The binder, an antibody Fv, covered a surface of the Burkholderiales energy transducer TonB made up of one face of a helix, the neighbouring strand and the acidic ends of the chain. Every structure here was modelled, and every outcome is a prediction drawn from the modelled interface rather than a measurement.

Target: MEEEGTVSLRFLVGADGKVIQSEVEKSSGFKRLDEAARAGLSKCAFKPATVDGKPEQGWASMKYTWRLE

Starting design: VH: EVQLVESGGGVVQPGGSLRLSCAASGFTFFIHNMHWVRQAPGKGLEWVSVIRALISTPYYADSVKGRFSISRDDSKNSLYLQMNSLRTEDTALYYCAKFPLELESDHSTFTHKDAVWGQGTTVTVSS VL: QSVLTQPPSASGTPGQRVTISCSGSSSNIGIYRVNWYQQLPGTAPKLLIYSNNNRPSGVPDRFSGSKSGTSASLAISGLQSEDEADYYCAAGDSNYAFVFGGGTKLTVL

Predicted starting complex, target first:
């Protein structure tokens, strides 16, 4: 059976849209896949949070589903 | 604009080799599994290979296992298929494709629910 | 022989509802999601339905998908002449990694 499952992550995203901190919130059931998703997806640029129209750091959630397809 | 563009097809004799390339643009390449799918003239679609996102684990159809090798270079947004020991039954139009990704995010602009196919590159194996 | 079985052809007249079946097994459709692809003559396939029953943006709601047990179905209501195409189901498979159906040529009469 191929390793599959949904990992829930949260990223602390800086005002510039870059990830400052990353955490696995809920495991996919496979630690190797969780770590690969956390490390790999932290390289993405995100839309930063805003306060009074100004970009600020804030937490963002992501669910990534590992499927072969 | 989201695109996949295949290249490297041609005419070879049985036992020969070809290397196909696929250039991706307009989407976040490295988070997607990438597929090769082929279609022999007048025939249906046949899945050939996939390489998983992030961990780059390859999988192959039984008909090509041991002869074909899929690889990716995320820094170049590129997918490759090395085809060795080619046979006449490998004659087909070869598509590069991404299939839908199941991703939910509250602060991203990823395009993840759609599929993208290239126009294909023709491989003819003829003696 | 395709692992997923589709009828080789289907037909209907404009305005009718047509269904295309996709029969699999417990190793594929029974546990994996089904996608459907439309292929117009001389073009690359286009995603029509993903994850059993979802339409990507730009696909009209007259296309619908369903899955029950080890079978899937594509329904096309309000049939139009531009729906004349080949249709493929696809799914993951625990034995063969990924499989396409053999395809169905839809003719609009």
């Amino acid at each position: 059976m191929e390793e599959e499952g949904t990992v829930s992550l949260r990223f602390l995203v800086g005002a510039d849209g870059k990830v400052i901190q990353s955490e696995v919130e809920k495991s996919s059931g496979f630690k190797r896949l969780d770590e690969a998703a956390r490390a790999g997806l932290s390289k993405c640029a995100f839309k930063p949070a805003t306060v009074d129209g100004k970009p600020e750091q804030g937490w963002a959630s992501m669910k990534y589903t590992w499927r072969l397809e | 604009e989201v695109q996949l563009v295949e290249s490297g097809g041609g005419v070879v004799q049985p036992g020969g080799s070809l290397r196909l390339s696929c250039a991706a643009s307009g989407f976040t390449f490295f988070i997607h599994n990438m597929h090769w799918v082929r279609q022999a003239p007048g025939k249906g679609l046949e899945w050939v290979s996939v390489i998983r996102a992030l961990i780059s684990t390859p999988y192959y159809a039984d008909s090509v296992k041991g002869r074909f090798s899929i690889s990716r270079d995320d820094s170049k947004n590129s997918l490759y298929l090395q085809m060795n020991s080619l046979r006449t039954e490998d004659t087909a139009l070869y598509y590069c494709a991404k299939f839908p990704l199941e991703l939910e995010s509250d602060h991203s602009t990823f395009t993840h629910k759609d599929a993208v196919w290239g126009q294909g590159t023709t491989v003819t194996v003829s003696s | 022989q395709s692992v997923l079985t589709q009828p080789p052809s289907a037909s209907g007249t404009p305005g009718q509802r047509v269904t295309i079946s996709c029969s699999g097994s417990s190793s594929n459709i029974g546990i994996y999601r089904v996608n459907w692809y439309q292929q117009l003559p001389g073009t690359a396939p286009k995603l029509l339905i993903y994850s059993n029953n979802n339409r990507p943006s730009g696909v009209p709601d007259r296309f619908s998908g369903s899955k029950s047990g080890t079978s899937a179905s594509l329904a096309i209501s309000g049939l139009q002449s531009e729906d004349e195409a080949d249709y493929y189901c696809a799914a993951g498979d625990s034995n063969y990694a990924f499989v396409f159906g053999g395809g169905t040529k839809l003719t609009v009469l």

HC and LC mark the binder's heavy and light chains, each numbered sequentially; residues without either label are the target's.

At the start, HC CDR3 ran along the strand from Ser61 to Thr65, pairing backbone to backbone. HC CDR1 and CDR2 lay against the helix, Tyr64 and Trp66, and both chains met the tail, Arg67 to Glu69.

## Variant 1

Changing HC arginine 52 to phenylalanine, HC isoleucine 55 to leucine and LC asparagine 35 to lysine was predicted to make binding far weaker. HC Phe52 lay against Trp66 and Leu68 but could not keep the arginine's hydrogen bond to the Glu3 backbone. HC Leu55 moved from Trp66 to the helix. LC Lys35 bonded to the Glu69 backbone, while HC Asn33 lost its bonds to Leu68 and Glu69. The new contacts apparently did not repay the lost hydrogen bonds.

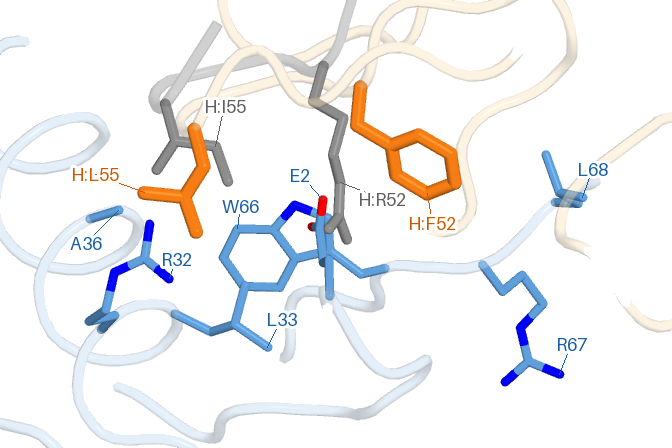
HC arginine 52 to phenylalanine and HC isoleucine 55 to leucine near Leu33, Trp66 and Leu68, with old side chains gray, new ones orange and target residues blue. Dashes in these pictures mark polar contacts in a single prediction; the text goes by what most predictions agree on, which may be fewer bonds.

## Variant 2

HC leucine 54 to methionine, HC threonine 57 to lysine and HC aspartate 106 to serine together gave a predicted gain. HC Met54 kept Tyr64 and Trp66 and touched the helix at Ala37 instead of Gly40. HC Lys57 formed a salt bridge with Glu2, where threonine had made no steady contact. HC Ser106 preserved the hydrogen bonds to Ser61. Charge pairing and methionine's flexibility may both have contributed. All three changes were carried forward as the running best.

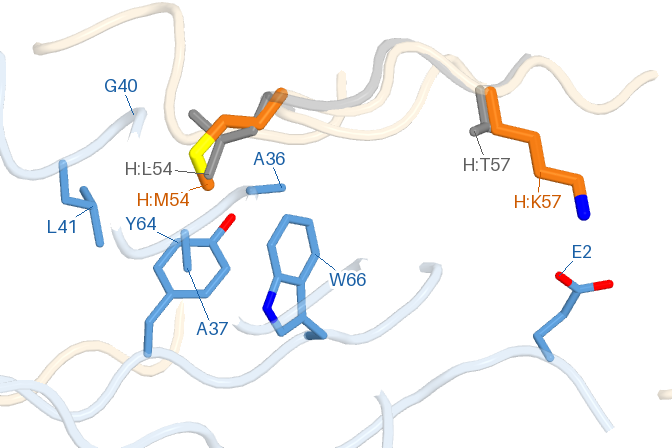
HC leucine 54 to methionine and HC threonine 57 to lysine, with Glu2, Ala37, Tyr64 and Trp66.

## Variant 3

With HC isoleucine 31 to tyrosine, HC histidine 107 to leucine and LC glycine 92 to tyrosine, the design ranked far lower. The original residues had met Tyr64, Lys47 and Ala60, and, faintly, Glu69. No reliable pose emerged, so contacts could not explain the drop.

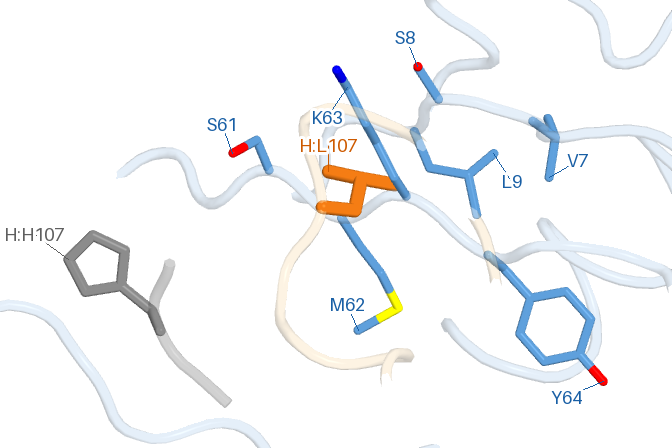
HC histidine 107 to leucine, laid onto the earlier pose, with Ser61, Met62 and Lys63.

## Variant 4

HC isoleucine 55 to glycine, HC glutamate 104 to asparagine and LC phenylalanine 98 to arginine were expected to hurt badly. The binder could not be placed with confidence. Removing nonpolar side chains that had rested on Leu33 and Glu69 may have mattered, as may altering the residue paired with the Lys63 backbone.

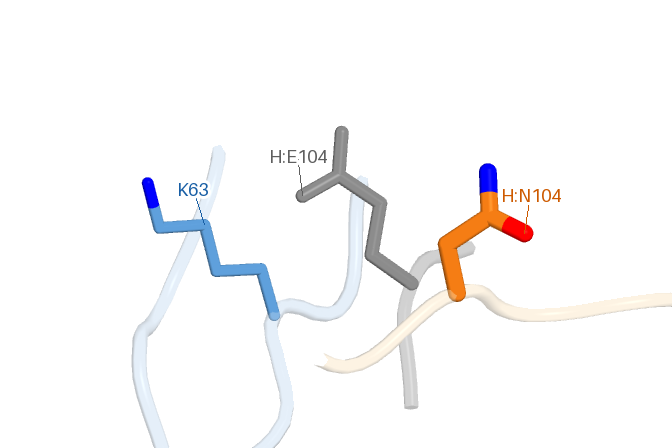
HC glutamate 104 to asparagine beside Lys63.

## Variant 5

Combining HC serine 106 to glutamate, LC glycine 92 to lysine and LC phenylalanine 98 to tyrosine brought a large predicted loss. HC Ser106 had bonded to Ser61, and both LC positions had bordered Glu69. Lysine might seem suited to that acidic neighbour, but the pose was too uncertain to show any pairing.

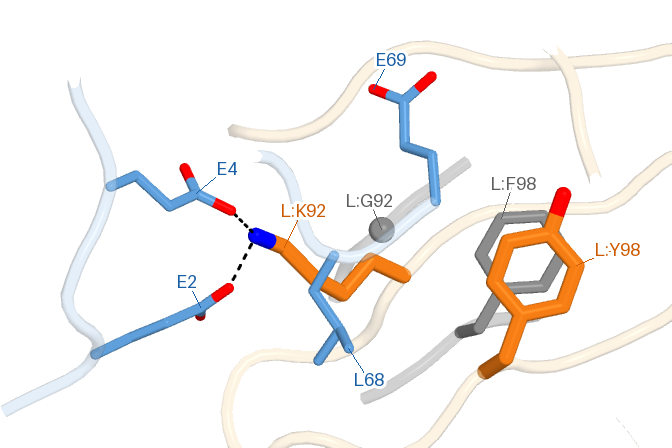
LC glycine 92 to lysine and LC phenylalanine 98 to tyrosine, with Glu2, Glu4, Leu68 and Glu69.

## Variant 6

HC tyrosine 59 to arginine and HC phenylalanine 99 to tyrosine left predicted binding about the same. HC Arg59 replaced a hydrogen bond to Glu2 with a salt bridge but gave up contact with Leu68, perhaps an even trade. HC Tyr99 sat against Glu69 as phenylalanine had. Neither change was kept at this point.

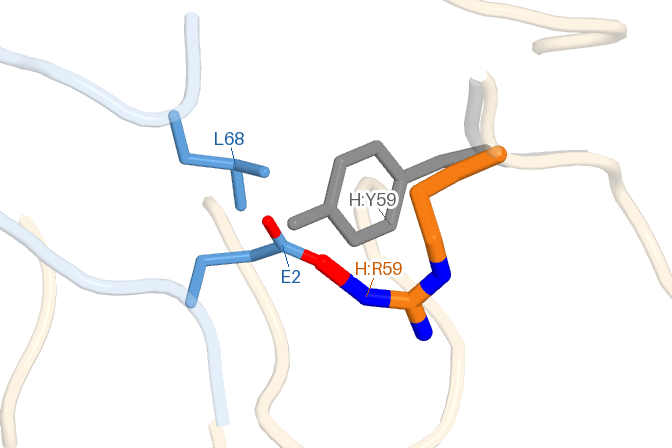
HC tyrosine 59 to arginine, with Glu2 and Leu68.

## Variant 7

Returning HC methionine 54 to leucine while changing HC threonine 109 to leucine gave a design predicted to bind worse. HC Leu54 touched Gly40 and Leu41 instead of Ala37, and HC Leu109 touched Phe46 instead of Lys47. HC Phe30 lost Gly40 and Leu41, and HC Ile31 lost its bond to Tyr64. Either change could have unsettled CDR1.

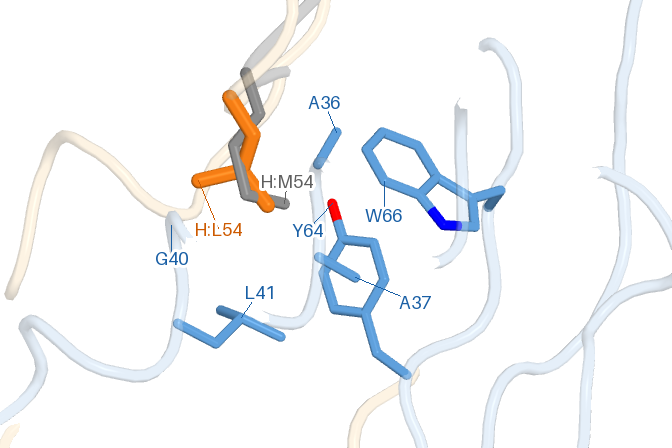
HC methionine 54 to leucine among Ala37, Gly40, Leu41, Tyr64 and Trp66.

## Variant 8

The variant carrying HC asparagine 33 to threonine, HC arginine 52 to histidine and HC isoleucine 55 to glutamine ranked far lower. It had no dependable pose. HC Asn33 had hydrogen-bonded to the tail's backbone and HC Arg52 to that of Glu3, bonds the shorter replacements may not have reached. Glutamine also put a polar group where isoleucine had met Leu33.

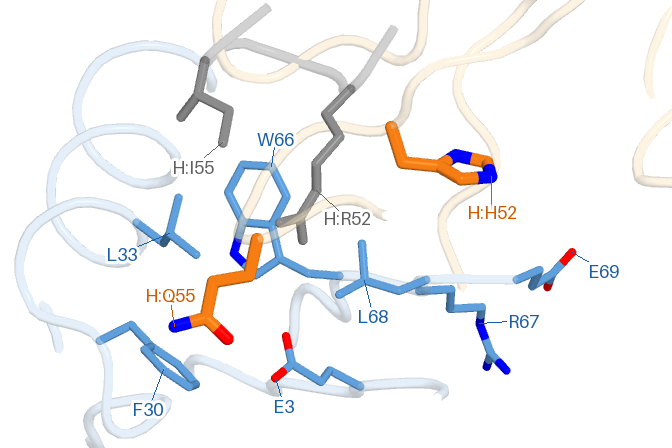
HC arginine 52 to histidine and HC isoleucine 55 to glutamine, with Glu3, Leu33, Trp66 and Leu68.

## Variant 9

After HC asparagine 33 to aspartate, HC valine 50 to tryptophan and HC histidine 107 to tyrosine, the design was predicted to bind much more weakly. HC Asp33 only grazed Arg67, and its bonds to the tail were gone; aspartate lacks asparagine's hydrogen-bond donor. HC Trp50 pressed on Arg67, and HC Tyr107 spread over Ala49, Trp59 and Ala60 but lost the backbone pairing with Lys47. HC Glu102 also ended up near the like-charged Glu69. Added bulk seemingly could not replace the polar fit.

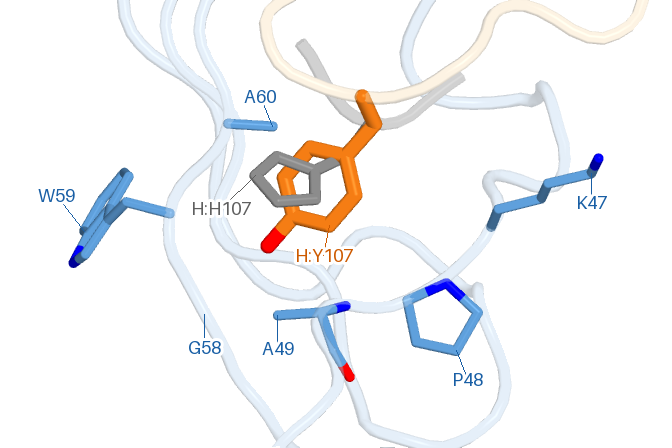
HC histidine 107 to tyrosine, with Lys47, Ala49, Trp59 and Ala60.

## Variant 10

HC phenylalanine 99 to tyrosine with LC glycine 92 to leucine was expected to help. LC Leu92 reached Leu68 and Glu69, where glycine had scarcely made contact, and LC Arg33 gained a backbone hydrogen bond with Glu69. HC Tyr99 lost steady contact with the target, so filling the space beside the tail with leucine seemed the likelier cause. Both changes joined the running best.

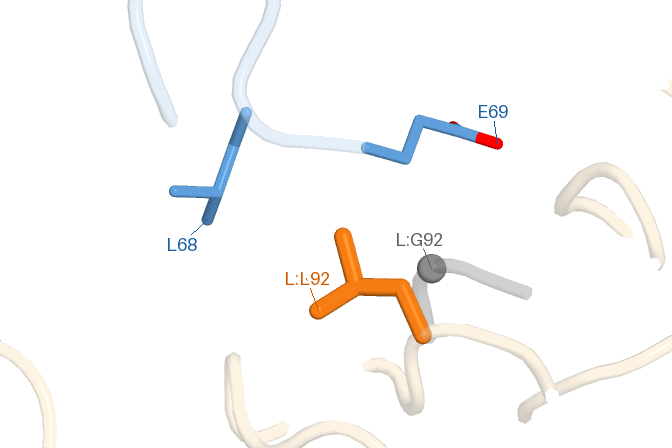
LC glycine 92 to leucine beside Leu68 and Glu69.

## Variant 11

HC tyrosine 59 to arginine, this time alone, was predicted to make the design bind more tightly. The arginine stayed against Glu2 and Leu68 and exchanged the hydrogen bond to Glu2 for one to the Leu68 backbone. HC Asn33 and HC Arg52 also gained bonds to the tail's backbone. The change was kept. This design differed from variant 6 only by LC Leu92, suggesting that the leucine helped position the tail for the arginine.

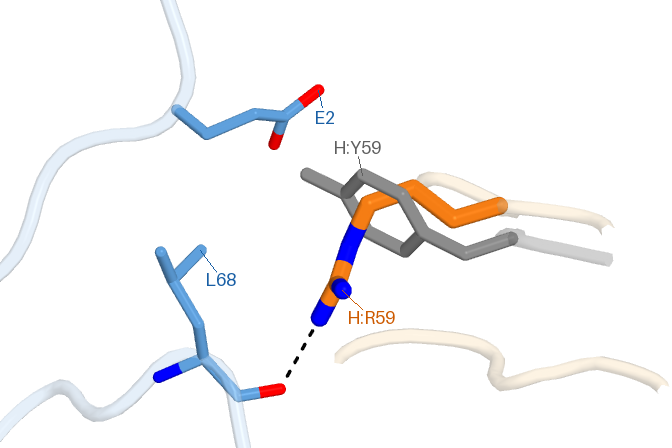
HC tyrosine 59 to arginine, with Glu2 and Leu68.

## Variant 12

HC methionine 54 to valine, HC phenylalanine 110 to glutamine and LC phenylalanine 98 to tyrosine produced a steep predicted loss. The shorter HC Val54 touched only Ala36 and Trp66, losing Ala37, Gly40 and Tyr64. HC Gln110 abandoned the hydrophobic patch of Leu41, Cys44, Phe46 and Met62, and LC Tyr98 lost Leu68. Each change stripped nonpolar contact, so any of them could have contributed.

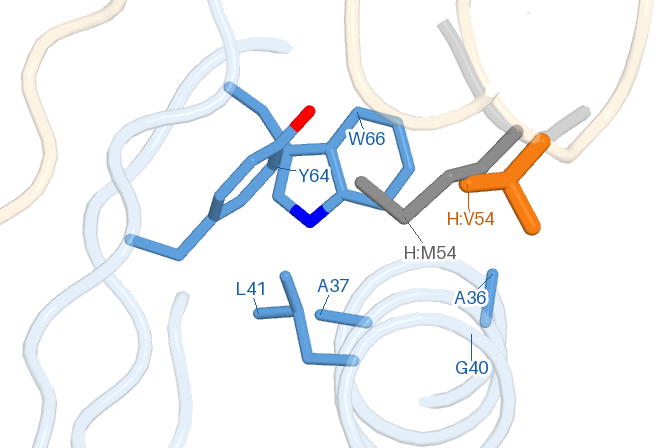
HC methionine 54 to valine among Ala36, Ala37, Gly40, Tyr64 and Trp66.

## Variant 13

HC isoleucine 31 to tyrosine, on its own, was predicted to bind worse. The tyrosine kept the backbone bond to Tyr64 and added contact with Leu41 and Cys44. However, HC Phe110 lost Cys44 and Met62, and HC Ser105 lost its bond to Ser61. The ring probably crowded a patch that CDR3 already filled.

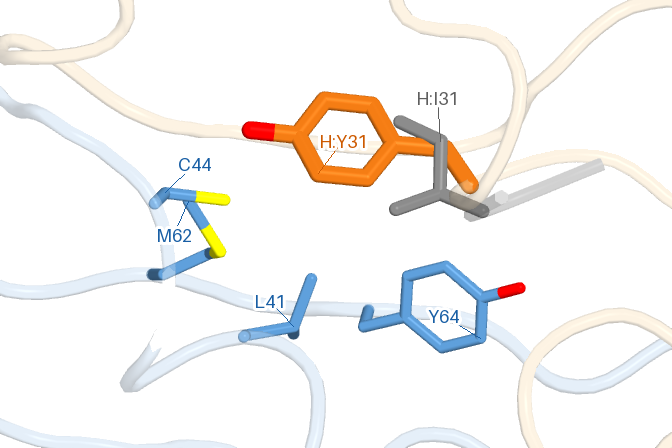
HC isoleucine 31 to tyrosine, with Leu41, Cys44, Met62 and Tyr64.

## Variant 14

Changing HC arginine 59 to asparagine and LC phenylalanine 98 to leucine sent the design far down the ranking. Both original residues had contacted Leu68, and both replacements were smaller. The tail may have lost support, though no trustworthy pose was available to confirm this.

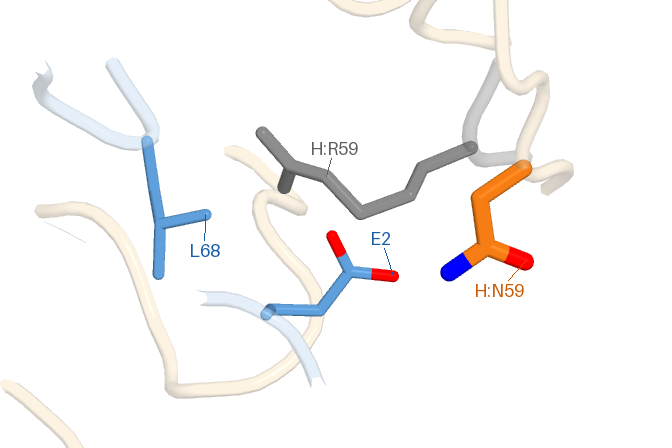
HC arginine 59 to asparagine, laid onto the earlier pose, with Glu2 and Leu68.

## Variant 15

HC glutamate 104 to leucine plus LC phenylalanine 98 to methionine was expected to hurt severely. The glutamate had paired with the Lys63 backbone, and the phenylalanine had covered Leu68 and Glu69. The complex was again too uncertain to reveal a cause.

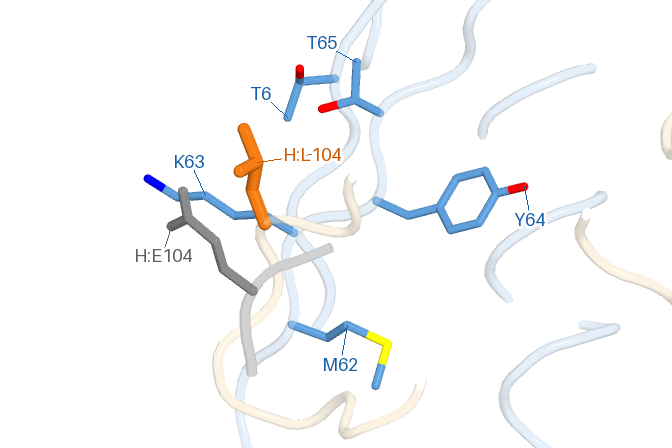
HC glutamate 104 to leucine, laid onto the earlier pose, with Met62, Lys63 and Tyr64.

## Variant 16

HC isoleucine 31 to valine made no clear difference to predicted binding. The bond to Tyr64 came from the backbone and survived, and valine was presumably small enough to avoid crowding. The running best kept isoleucine.

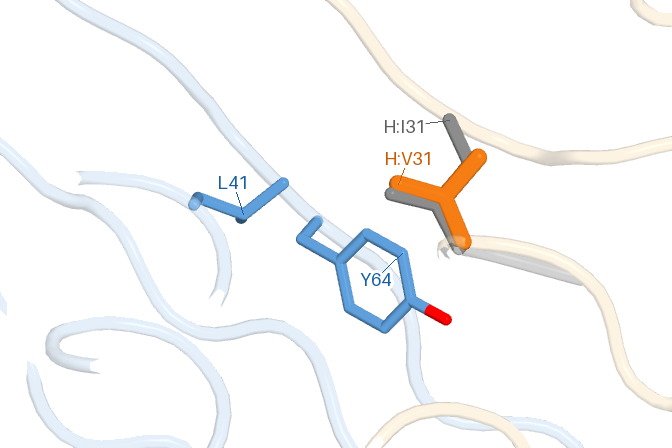
HC isoleucine 31 to valine, with Leu41 and Tyr64.

## Final design

Variant 11 was the best overall, with a confidently modelled interface, and was predicted to bind far better than the starting design. It carried HC Met54, HC Lys57, HC Arg59, HC Tyr99, HC Ser106 and LC Leu92.

Final design: VH: EVQLVESGGGVVQPGGSLRLSCAASGFTFFIHNMHWVRQAPGKGLEWVSVIRAMISKPRYADSVKGRFSISRDDSKNSLYLQMNSLRTEDTALYYCAKYPLELESSHSTFTHKDAVWGQGTTVTVSS VL: QSVLTQPPSASGTPGQRVTISCSGSSSNIGIYRVNWYQQLPGTAPKLLIYSNNNRPSGVPDRFSGSKSGTSASLAISGLQSEDEADYYCAALDSNYAFVFGGGTKLTVL

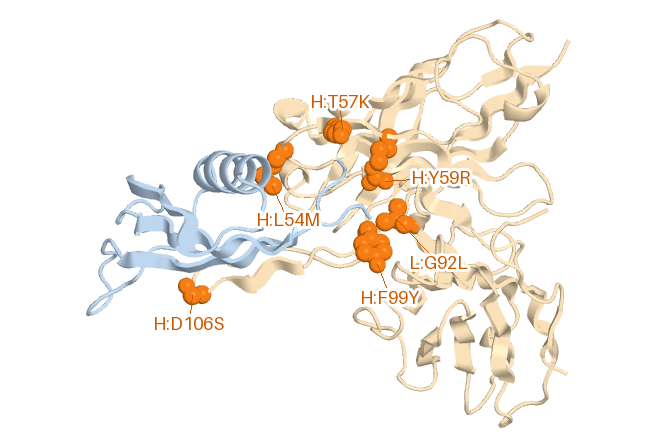
The final complex, with the target pale blue, the binder pale orange and side chains that differ from the start as orange spheres.

## What the target wants

The predictions favored an extended HC CDR3 pairing with the backbone of Ser61, Lys63 and Thr65, with HC Leu101 and HC Leu103 against Tyr64 and HC Glu102 salt-bridged to Arg67. The hydrophobic surface between helix and strand suited aromatic rings at HC 30 and HC 110, a long, flexible nonpolar side chain at HC 54 and a modest aliphatic one at HC 31.

At the acidic chain ends, the predictions favored basic residues and hydrogen-bond donors: HC Lys57 for Glu2, and HC Asn33, HC Arg52 and HC Arg59 for the exposed backbone. Leu68 was best covered by LC Leu92 and LC Phe98.

The predictions argued against tyrosine at HC 31 and against trading backbone hydrogen bonds for bulk. Every variant replacing HC Asn33, HC Arg52, HC Glu104, HC Phe110 or LC Phe98 ranked far lower, although none of those replacements was tested alone.